# Mutating a minibinder against pantoate–beta-alanine ligase

The target is pantoate–beta-alanine ligase from Ochrophyta.

Target sequence: MYTPSHRCYVVPEGFEHLAEGKSRPGHFKGVATIVTKLFGIVQPTKAYFGQKDAMQCVLMRRLVEDLNLPPAIVVCDTVREKDGLAMSSRNAYLSQHERSAAPVVYKSLRAAEQAFCNSETSISAAELRKIVRDVLAREELIHTVEYVSVARKDTMEELEDIVQPNEGAVISLAVRLGKVRLIDNVII

Starting binder sequence: QEVGLIFSSDEDIDDEDIDVFYVLIEKGDRILLVEIRVDEDFSKVSITIREIPREDFADVADDVLNN

Modelled complex:
């Protein structure tokens, strides 16, 4: 649905400097534009998105709210393999050796979640990020940690200080395991 | 089952550097699976729409929404 004379775009603000938005310049403008065009053509009553792409889910909620679009946005829980690895078509590109290491991704997030749940006092966003990075660092096959984010659920803006027990956060990451880029998150 | 509409900005969509994501859509009683294939800068776009039986909704959602 893009003609050579296409000139109108949907440009979300505040995503380019955050986590996945920083790693993928122009991506969320593209997603916002194409989903808006899709909603105009199809006119759905509901649209379903997976939580594995946490920033995309926030964008979809902002899109329908800010532009007064009719569809209801439904976010579905991340589906996981038995070992916790988030299901993704990208998993097929992992070698058997890499696939055996991949559970470290979810384990790192679970370790931070457990620290948050077990804290007798408030825990800082910096401590949660450190827990995730420390677990990831134990796996030699993790070549790159592109980001570890501890962010507000409603905006994906980074938290600088204490994560309040009653507010929680989204803890998200992007890593390269071998040549495969993996993303995941947990909601605390 | 219903054949989806294909919308493309270009006829040549290579698999190199292609991102694929899915939207499951409810329109009235119908469930539609939308596959969106794009290159990094969204200069090449392919959209495929398929109707899914309602009984398959949960299995399809589990399969595709994490992509």
């Amino acid at each position: 649905m893009y003609t050579p004379s296409h000139r109108c775009y949907v440009v979300p603000e505040g995503f380019e400097h955050l986590a996945e938005g920083k790693s993928r310049p122009g991506h969320f403008k593209g997603v916002a534009t194409i989903v808006t065009k899709l909603f105009g053509i199809v006119q759905p009553t509901k649209a379903y998105f997976g939580q594995k792409d946490a920033m995309q889910c926030v964008l979809m909620r902002r899109l329908v709210e800010d532009l007064n679009l009719p569809p209801a946005i439904v976010v579905c829980d991340t589906v996981r393999e038995k070992d916790g690895l988030a299901m993704s078509s990208r998993n097929a590109y992992l070698s058997q050796h890499e696939r055996s290491a991949a559970p470290v991704v979810y384990k790192s997030l679970r370790a931070a979640e457990q620290a948050f749940c077990n804290s007798e006092t408030s825990i800082s966003a910096a401590e949660l990020r450190k827990i995730v990075r420390d677990v990831l660092a134990r796996e030699e096959l993790i070549h790159t940690v592109e980001y570890v984010s501890v962010a507000r659920k409603d905006t994906m803006e980074e938290l600088e200080d204490i994560v309040q027990p009653n507010e929680g956060a989204v803890i998200s990451l992007a890593v390269r395991l071998g040549k495969v880029r993996l993303i995941d998150n947990v909601i605390i | 089952q219903e054949v989806g509409l294909i919308f493309s900005s270009d006829e040549d969509i290579d698999d190199e550097d292609i991102d694929v994501f899915y939207v499951l859509i409810e329109k009235g009683d119908r469930i539609l699976l939308v596959e969106i294939r794009v290159d990094e800068d969204f200069s090449k776009v392919s959209i495929t729409i398929r109707e899914i039986p309602r009984e398959d909704f949960a299995d399809v959602a589990d399969d595709v929404l994490n992509n």

All structures and binding outcomes here are computed predictions, not measurements.

## Round 1: S8F and D19R

Binder S8, in strand 1, grazes target M1, while binder D19, in strand 2, forms salt bridges with target R24 and R90. Are S8F and D19R together expected to be affinity-enhancing or affinity-reducing?

Result: Expected to be strongly reducing, so the starting design stays. The binder shifts, F8 only brushes target Q56, and R19 lies near target R24. Replacing attraction with repulsion probably hurts, though S8F may contribute.

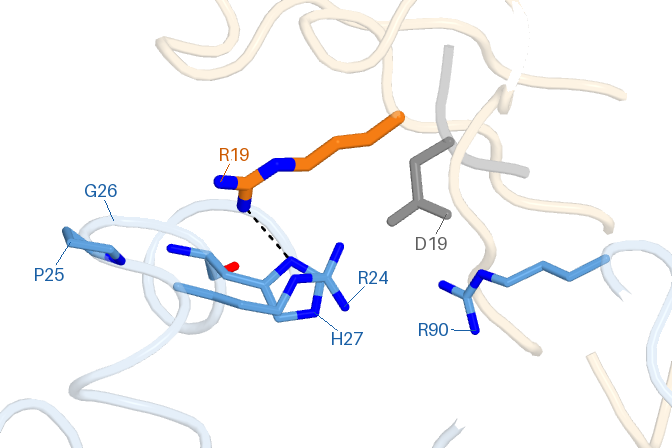
D19R near target R24 and R90, with the old side chain gray, the new one orange and target residues blue. The close-ups each come from a single predicted structure, whose polar contacts are dashed; only those that persist from model to model count as bonds in the text.

## Round 2: F42W

Binder loop residue F42 rests against target helix residues H27, G30 and V31. Does F42W favour binding or disfavour it?

Result: Neither, the prediction suggests, and it is not kept. W42 retains those contacts, reaches target I34 and hydrogen-bonds to target H27. The site seems to accept a larger ring without rewarding it.

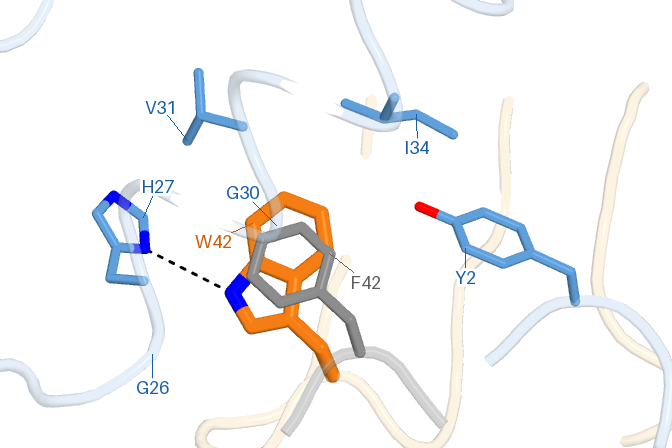
F42W beside target H27, G30, V31 and I34.

## Round 3: N66T

Binder loop residue N66 contacts target K52, T78, V79 and M87, hydrogen-bonding to V79's backbone and, through its own backbone, to K52. Does N66T damage the interface?

Result: No, predicted binding holds, and the starting design remains. T66 keeps the bond to target K52 and gains one to target M87's backbone, perhaps offsetting the lost contacts.

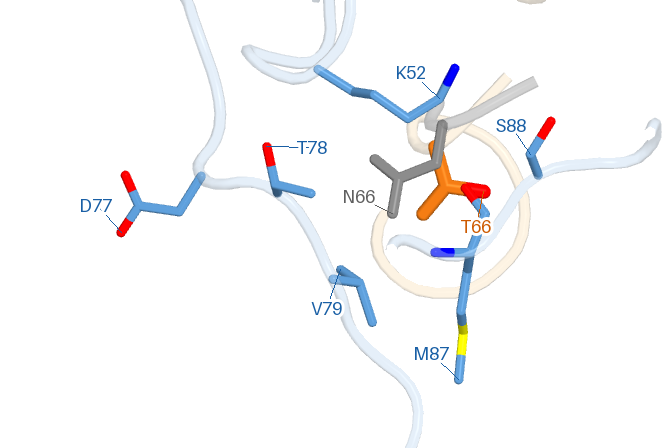
N66T among target K52, T78, V79 and M87.

## Round 4: I47V

Binder I47, in strand 4, leans on target I34. Should I expect I47V to leave binding intact, or change it?

Result: Change it, for the better, according to the model. I47V is carried forward. V47 hardly reaches target I34, but binder I6, I25 and F42 gain contacts with target I41, A47 and I34 respectively, while I25 leaves target L38. The smaller side chain may let the surrounding surfaces settle together.

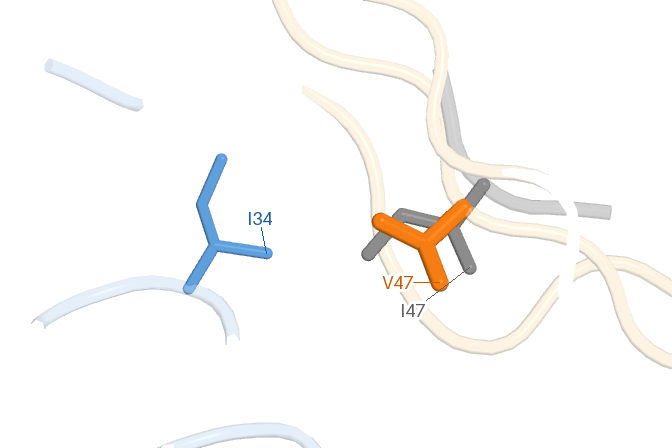
I47V next to target I34.

## Round 5: V23L and F42W

Binder V23, in strand 2, contacts target L38 and F49. Binder F42 now covers target H27, G30, V31 and I34. Are V23L and F42W expected to raise or lower affinity?

Result: Expected to lower it, so both are dropped. L23 trades target L38 for V35, W42 loses target H27, and binder L24 stops packing against target Y48. Since F42W alone was neutral, suspicion falls on V23L, although that earlier test preceded I47V.

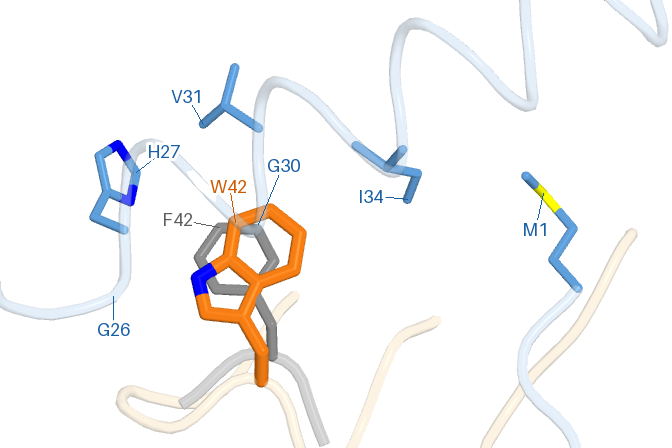
F42W with target H27, G30, V31 and I34.

## Round 6: I6M and L32E

Binder I6, in strand 1, sits against target I41, and binder L32, in strand 3, skims target V42. Do I6M and L32E favour binding or disfavour it?

Result: They strongly disfavour predicted binding and are discarded. The binder moves, M6 merely grazes target M1, and E32 still skims target V42. Lost packing or a charge near a hydrophobic patch could be responsible.

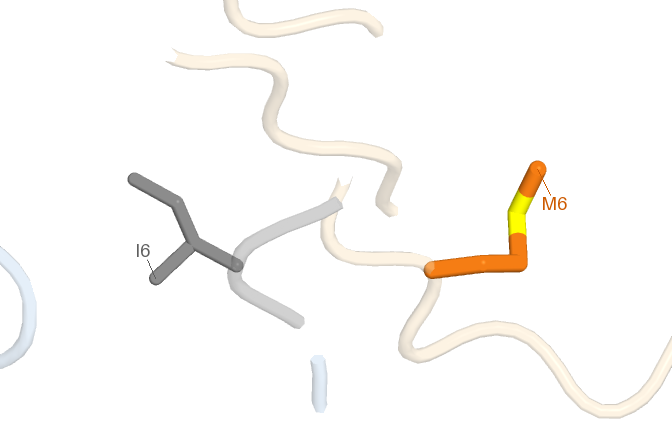
I6M with the earlier binder overlaid on the variant's pose and no target residue near enough to draw.

## Round 7: L32F and F42Y

Binder L32 lies at the edge of target V42, and binder F42 lies over target H27, G30, V31 and I34. Would L32F with F42Y damage the interface?

Result: No, predicted binding benefits, and both join I47V in the best design so far. F32 has no consistent target contact. Y42 gives up target V31, reaches target M1 and hydrogen-bonds to target H27. That bond may help, but W42 made one without benefit, and F32 could act through the binder's fold. Neither mutation can take sole credit.

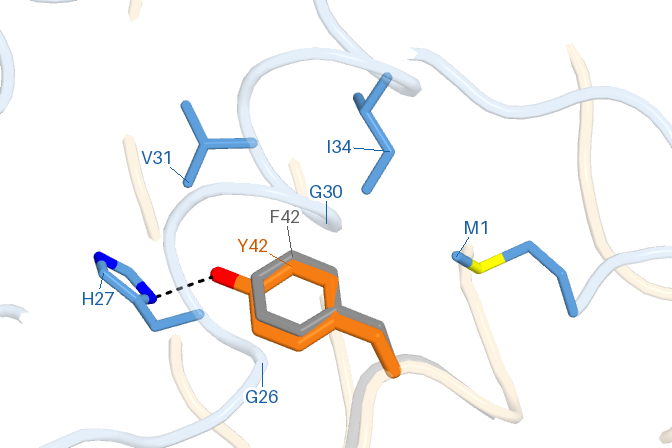
F42Y near target M1, H27, G30 and I34.

## Round 8: I25D

Binder I25, in strand 2, nestles against target V42, P44 and A47. Should I expect I25D to preserve binding, or change it?

Result: Change it, much for the worse in the prediction, so I25 stays. The model cannot place this variant with confidence. Burying a carboxylate among nonpolar side chains would probably cost hydration with little in return.

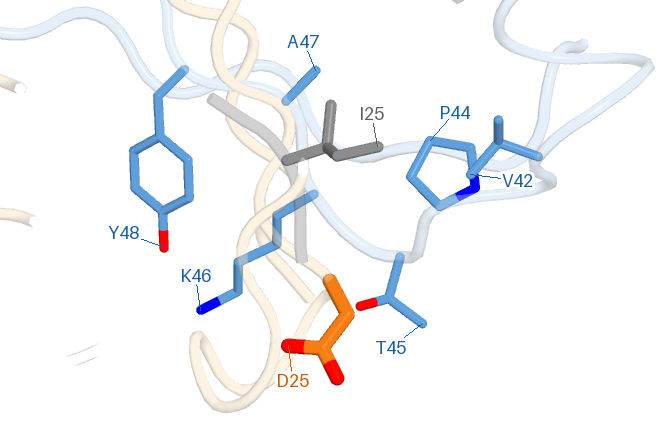
I25D overlaid on the earlier design's pose, near target V42, P44 and A47.

## Round 9: F7T and I25G

Binder F7, in strand 1, contacts target helix residues I34, K37 and I41, while binder I25 meets target V42, P44 and A47. Are F7T and I25G expected to enhance affinity or reduce it?

Result: Expected to reduce it sharply, and neither is retained. T7 only brushes target M1 and Y2, G25 scarcely touches the target, and binder D10 loses its backbone bond with target Y2. Removing so much hydrophobic bulk probably leaves the interface poorly filled.

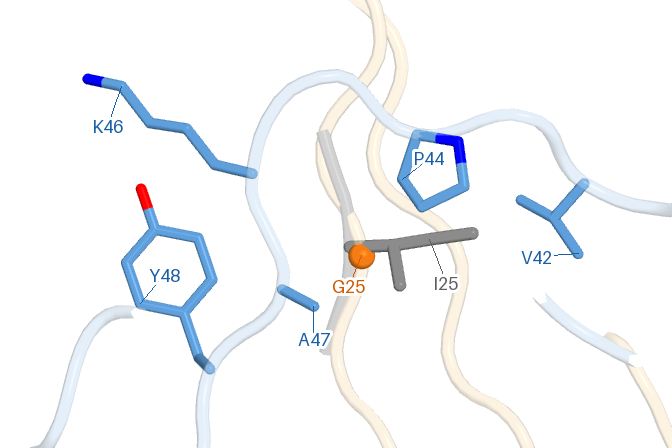
I25G beside target V42, P44, K46 and A47.

## Round 10: D39P and Y42F

Binder loop residue D39 has no lasting target contact. Binder Y42 touches target M1, H27, G30 and I34 and hydrogen-bonds to H27. Do D39P and Y42F favour binding or disfavour it?

Result: They heavily disfavour modelled binding and are set aside. The pose shifts, P39 makes no steady contact, and F42 touches target G26, H27 and G30 without the hydrogen bond. Earlier designs accommodated F42, so proline may be distorting the loop, though the effects are not separated.

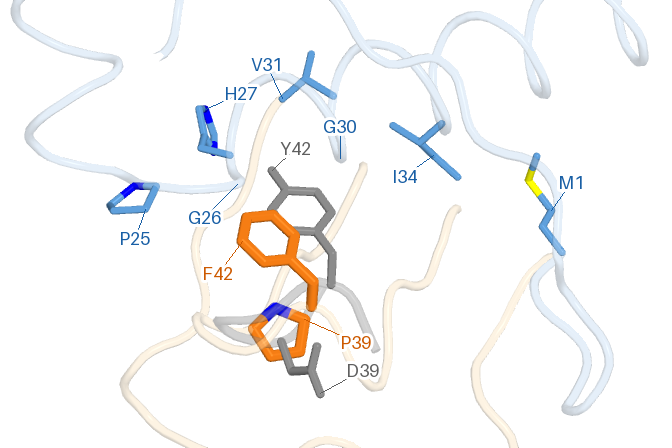
Y42F and D39P, with target residues including G26, H27, G30 and I34.

## Round 11: S9G and D62V

Binder loop residue S9 touches target Y2, and binder helix residue D62 touches target V79. Do S9G and D62V harm the interface?

Result: Yes, predicted binding suffers badly, so both are left out. V62 still meets target V79, but G9 loses target Y2, and binder I6 and F7 lose helix contacts as the pose shifts. Glycine may loosen the loop, or valine may unsettle the binder's helix.

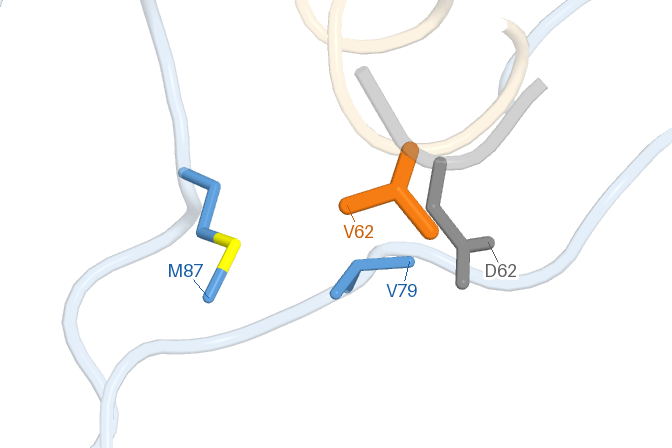
D62V near target V79 and M87.

## Round 12: D10L and L65F

Binder D10 pairs its backbone with target Y2 and touches target T3. Binder L65, also in a loop, contacts target Y48 and C76. Should I expect D10L and L65F to leave binding intact, or change it?

Result: Change it, for the worse, the model suggests. Neither is kept. L10 adds target P4, and F65 adds target F49 and G50. However, binder S9 loses target Y2, and binder N66 loses its bond to target K52. The extra bulk may displace useful neighbours.

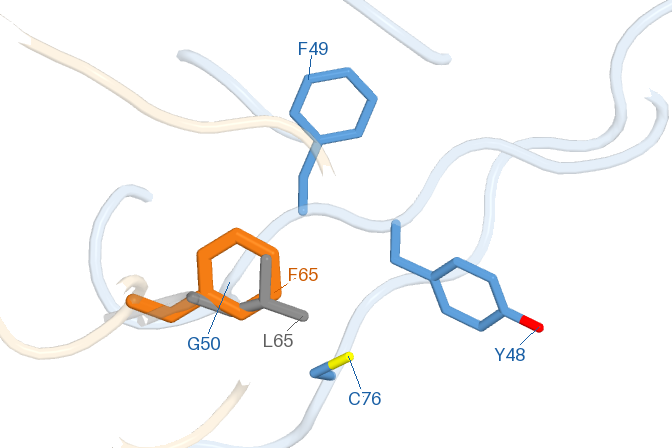
L65F against target Y48, F49, G50 and C76.

## Round 13: L24N

Binder L24, in strand 2, packs against target Y48 and shares backbone hydrogen bonding with it. Is L24N expected to be affinity-enhancing or affinity-reducing?

Result: Expected to be greatly reducing, so L24 stays. N24 keeps both interactions, so local contacts do not explain the drop, although binder F7, D10 and Y42 lose contacts elsewhere. Asparagine is polar and less suited to strands, which may weaken this edge.

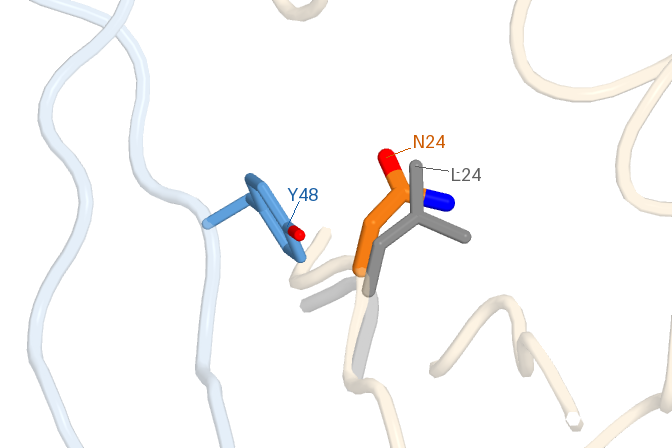
L24N alongside target Y48.

## Round 14: V23Q and N66L

Binder V23 contacts target F49. Binder N66 packs among target K52, T78, V79 and M87, with hydrogen bonds to K52 and the backbones of V79 and M87. Do V23Q and N66L favour binding or disfavour it?

Result: They are predicted to disfavour it strongly and are dropped. Q23 still meets target F49. L66 keeps the backbone bond to target K52 and touches target M87 and S88, but its side chain cannot hydrogen-bond. That loss, or polar glutamine beside an aromatic ring, may explain the decline.

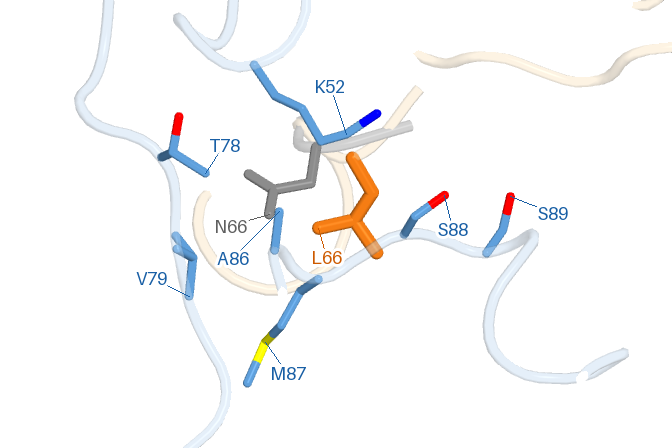
N66L among target K52, V79, M87 and S88.

## Round 15: F21L

Binder F21, in strand 2, only grazes target Q56. Does F21L damage the interface?

Result: No, binding is predicted to hold, and the best design so far is unchanged. L21 sits more closely against target Q56, while binder Y42 loses target M1 and binder N66 stops packing against target M87. The ring seems dispensable.

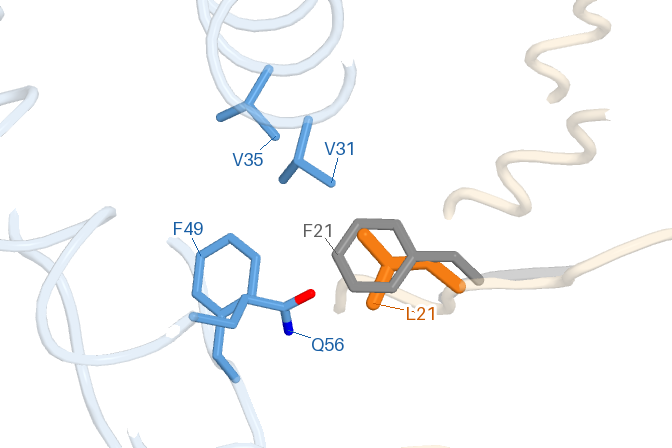
F21L near target V31, V35, F49 and Q56.

## Round 16: F21Y

Binder F21 again starts with a glancing contact to target Q56. Should I expect F21Y to leave binding intact, or change it?

Result: Leave it intact, by the prediction, and F21 remains. Y21 hydrogen-bonds to target R24 and touches target H27. The new bond may do little more than replace bonds to water.

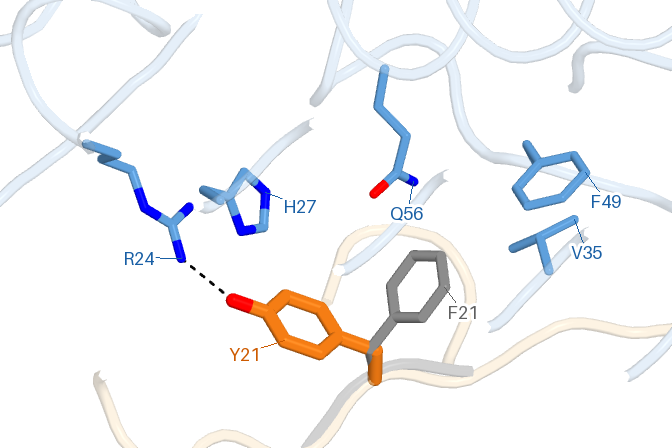
F21Y near target R24, H27 and Q56.

## Round 17: L24S and V45A

Binder L24 pairs with and packs against target Y48. Binder V45, in strand 4, contacts target Y2 and I34. Are L24S and V45A expected to strengthen or weaken binding?

Result: Expected to weaken it greatly, and neither is kept. The binder adopts a different pose, S24 has no stable target contact, and A45 retains only target Y2. Together with L24N, this suggests that position 24 prefers a hydrophobic side chain, though V45A may share the blame.

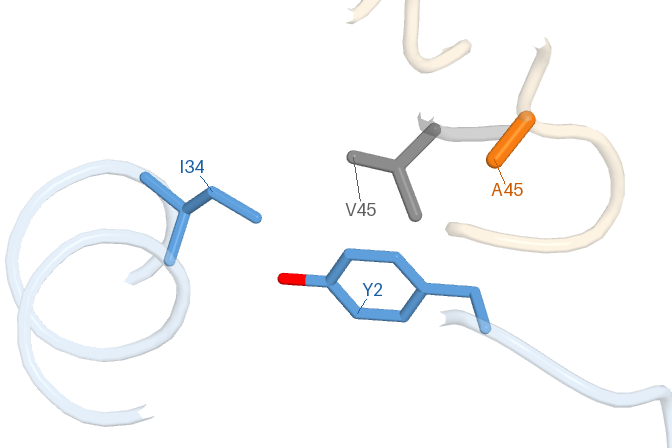
V45A near target Y2 and I34.

## The final design

The overall best design comes from round 7 and carries L32F, F42Y and I47V. It is predicted to bind far better than the starting design, with a confidently modelled interface.

Final binder sequence: QEVGLIFSSDEDIDDEDIDVFYVLIEKGDRIFLVEIRVDEDYSKVSVTIREIPREDFADVADDVLNN

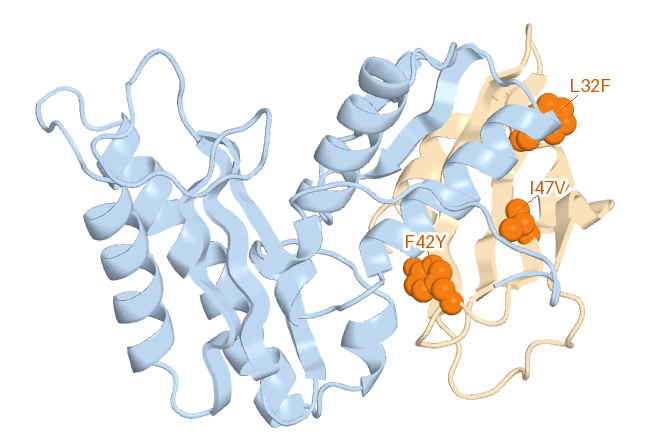
The final complex, with the target pale blue, the binder pale orange and side chains that differ from the start as orange spheres.

## What this target wants from a binder

The predictions favour a binder strand paired with target T45, K46 and Y48 through the backbones of binder L24 and E26. Hydrophobic side chains suit this strand: binder V23 against target F49, L24 against target Y48, and I25 against target V42, P44 and A47. Polar replacements fare poorly, most clearly L24N and I25D, each tested alone.

The target's helical surface from H27 to V42 appears to want nonpolar cover from binder I6, F7 and V45, plus an aromatic ring at binder position 42. Tyrosine there is favoured in combination with F32. At binder position 47, valine does better than isoleucine.

Around the edges, the predictions favour keeping binder D19 acidic near target R24, and a small hydrogen-bonding side chain, asparagine or threonine, at binder position 66. Binder position 21 tolerates phenylalanine, leucine or tyrosine.

Paired mutations suggest avoiding positive charge near target R24, glycine or proline in the tested binder loops, and extra bulk that displaces neighbours. Added contacts alone do not reliably improve predicted binding.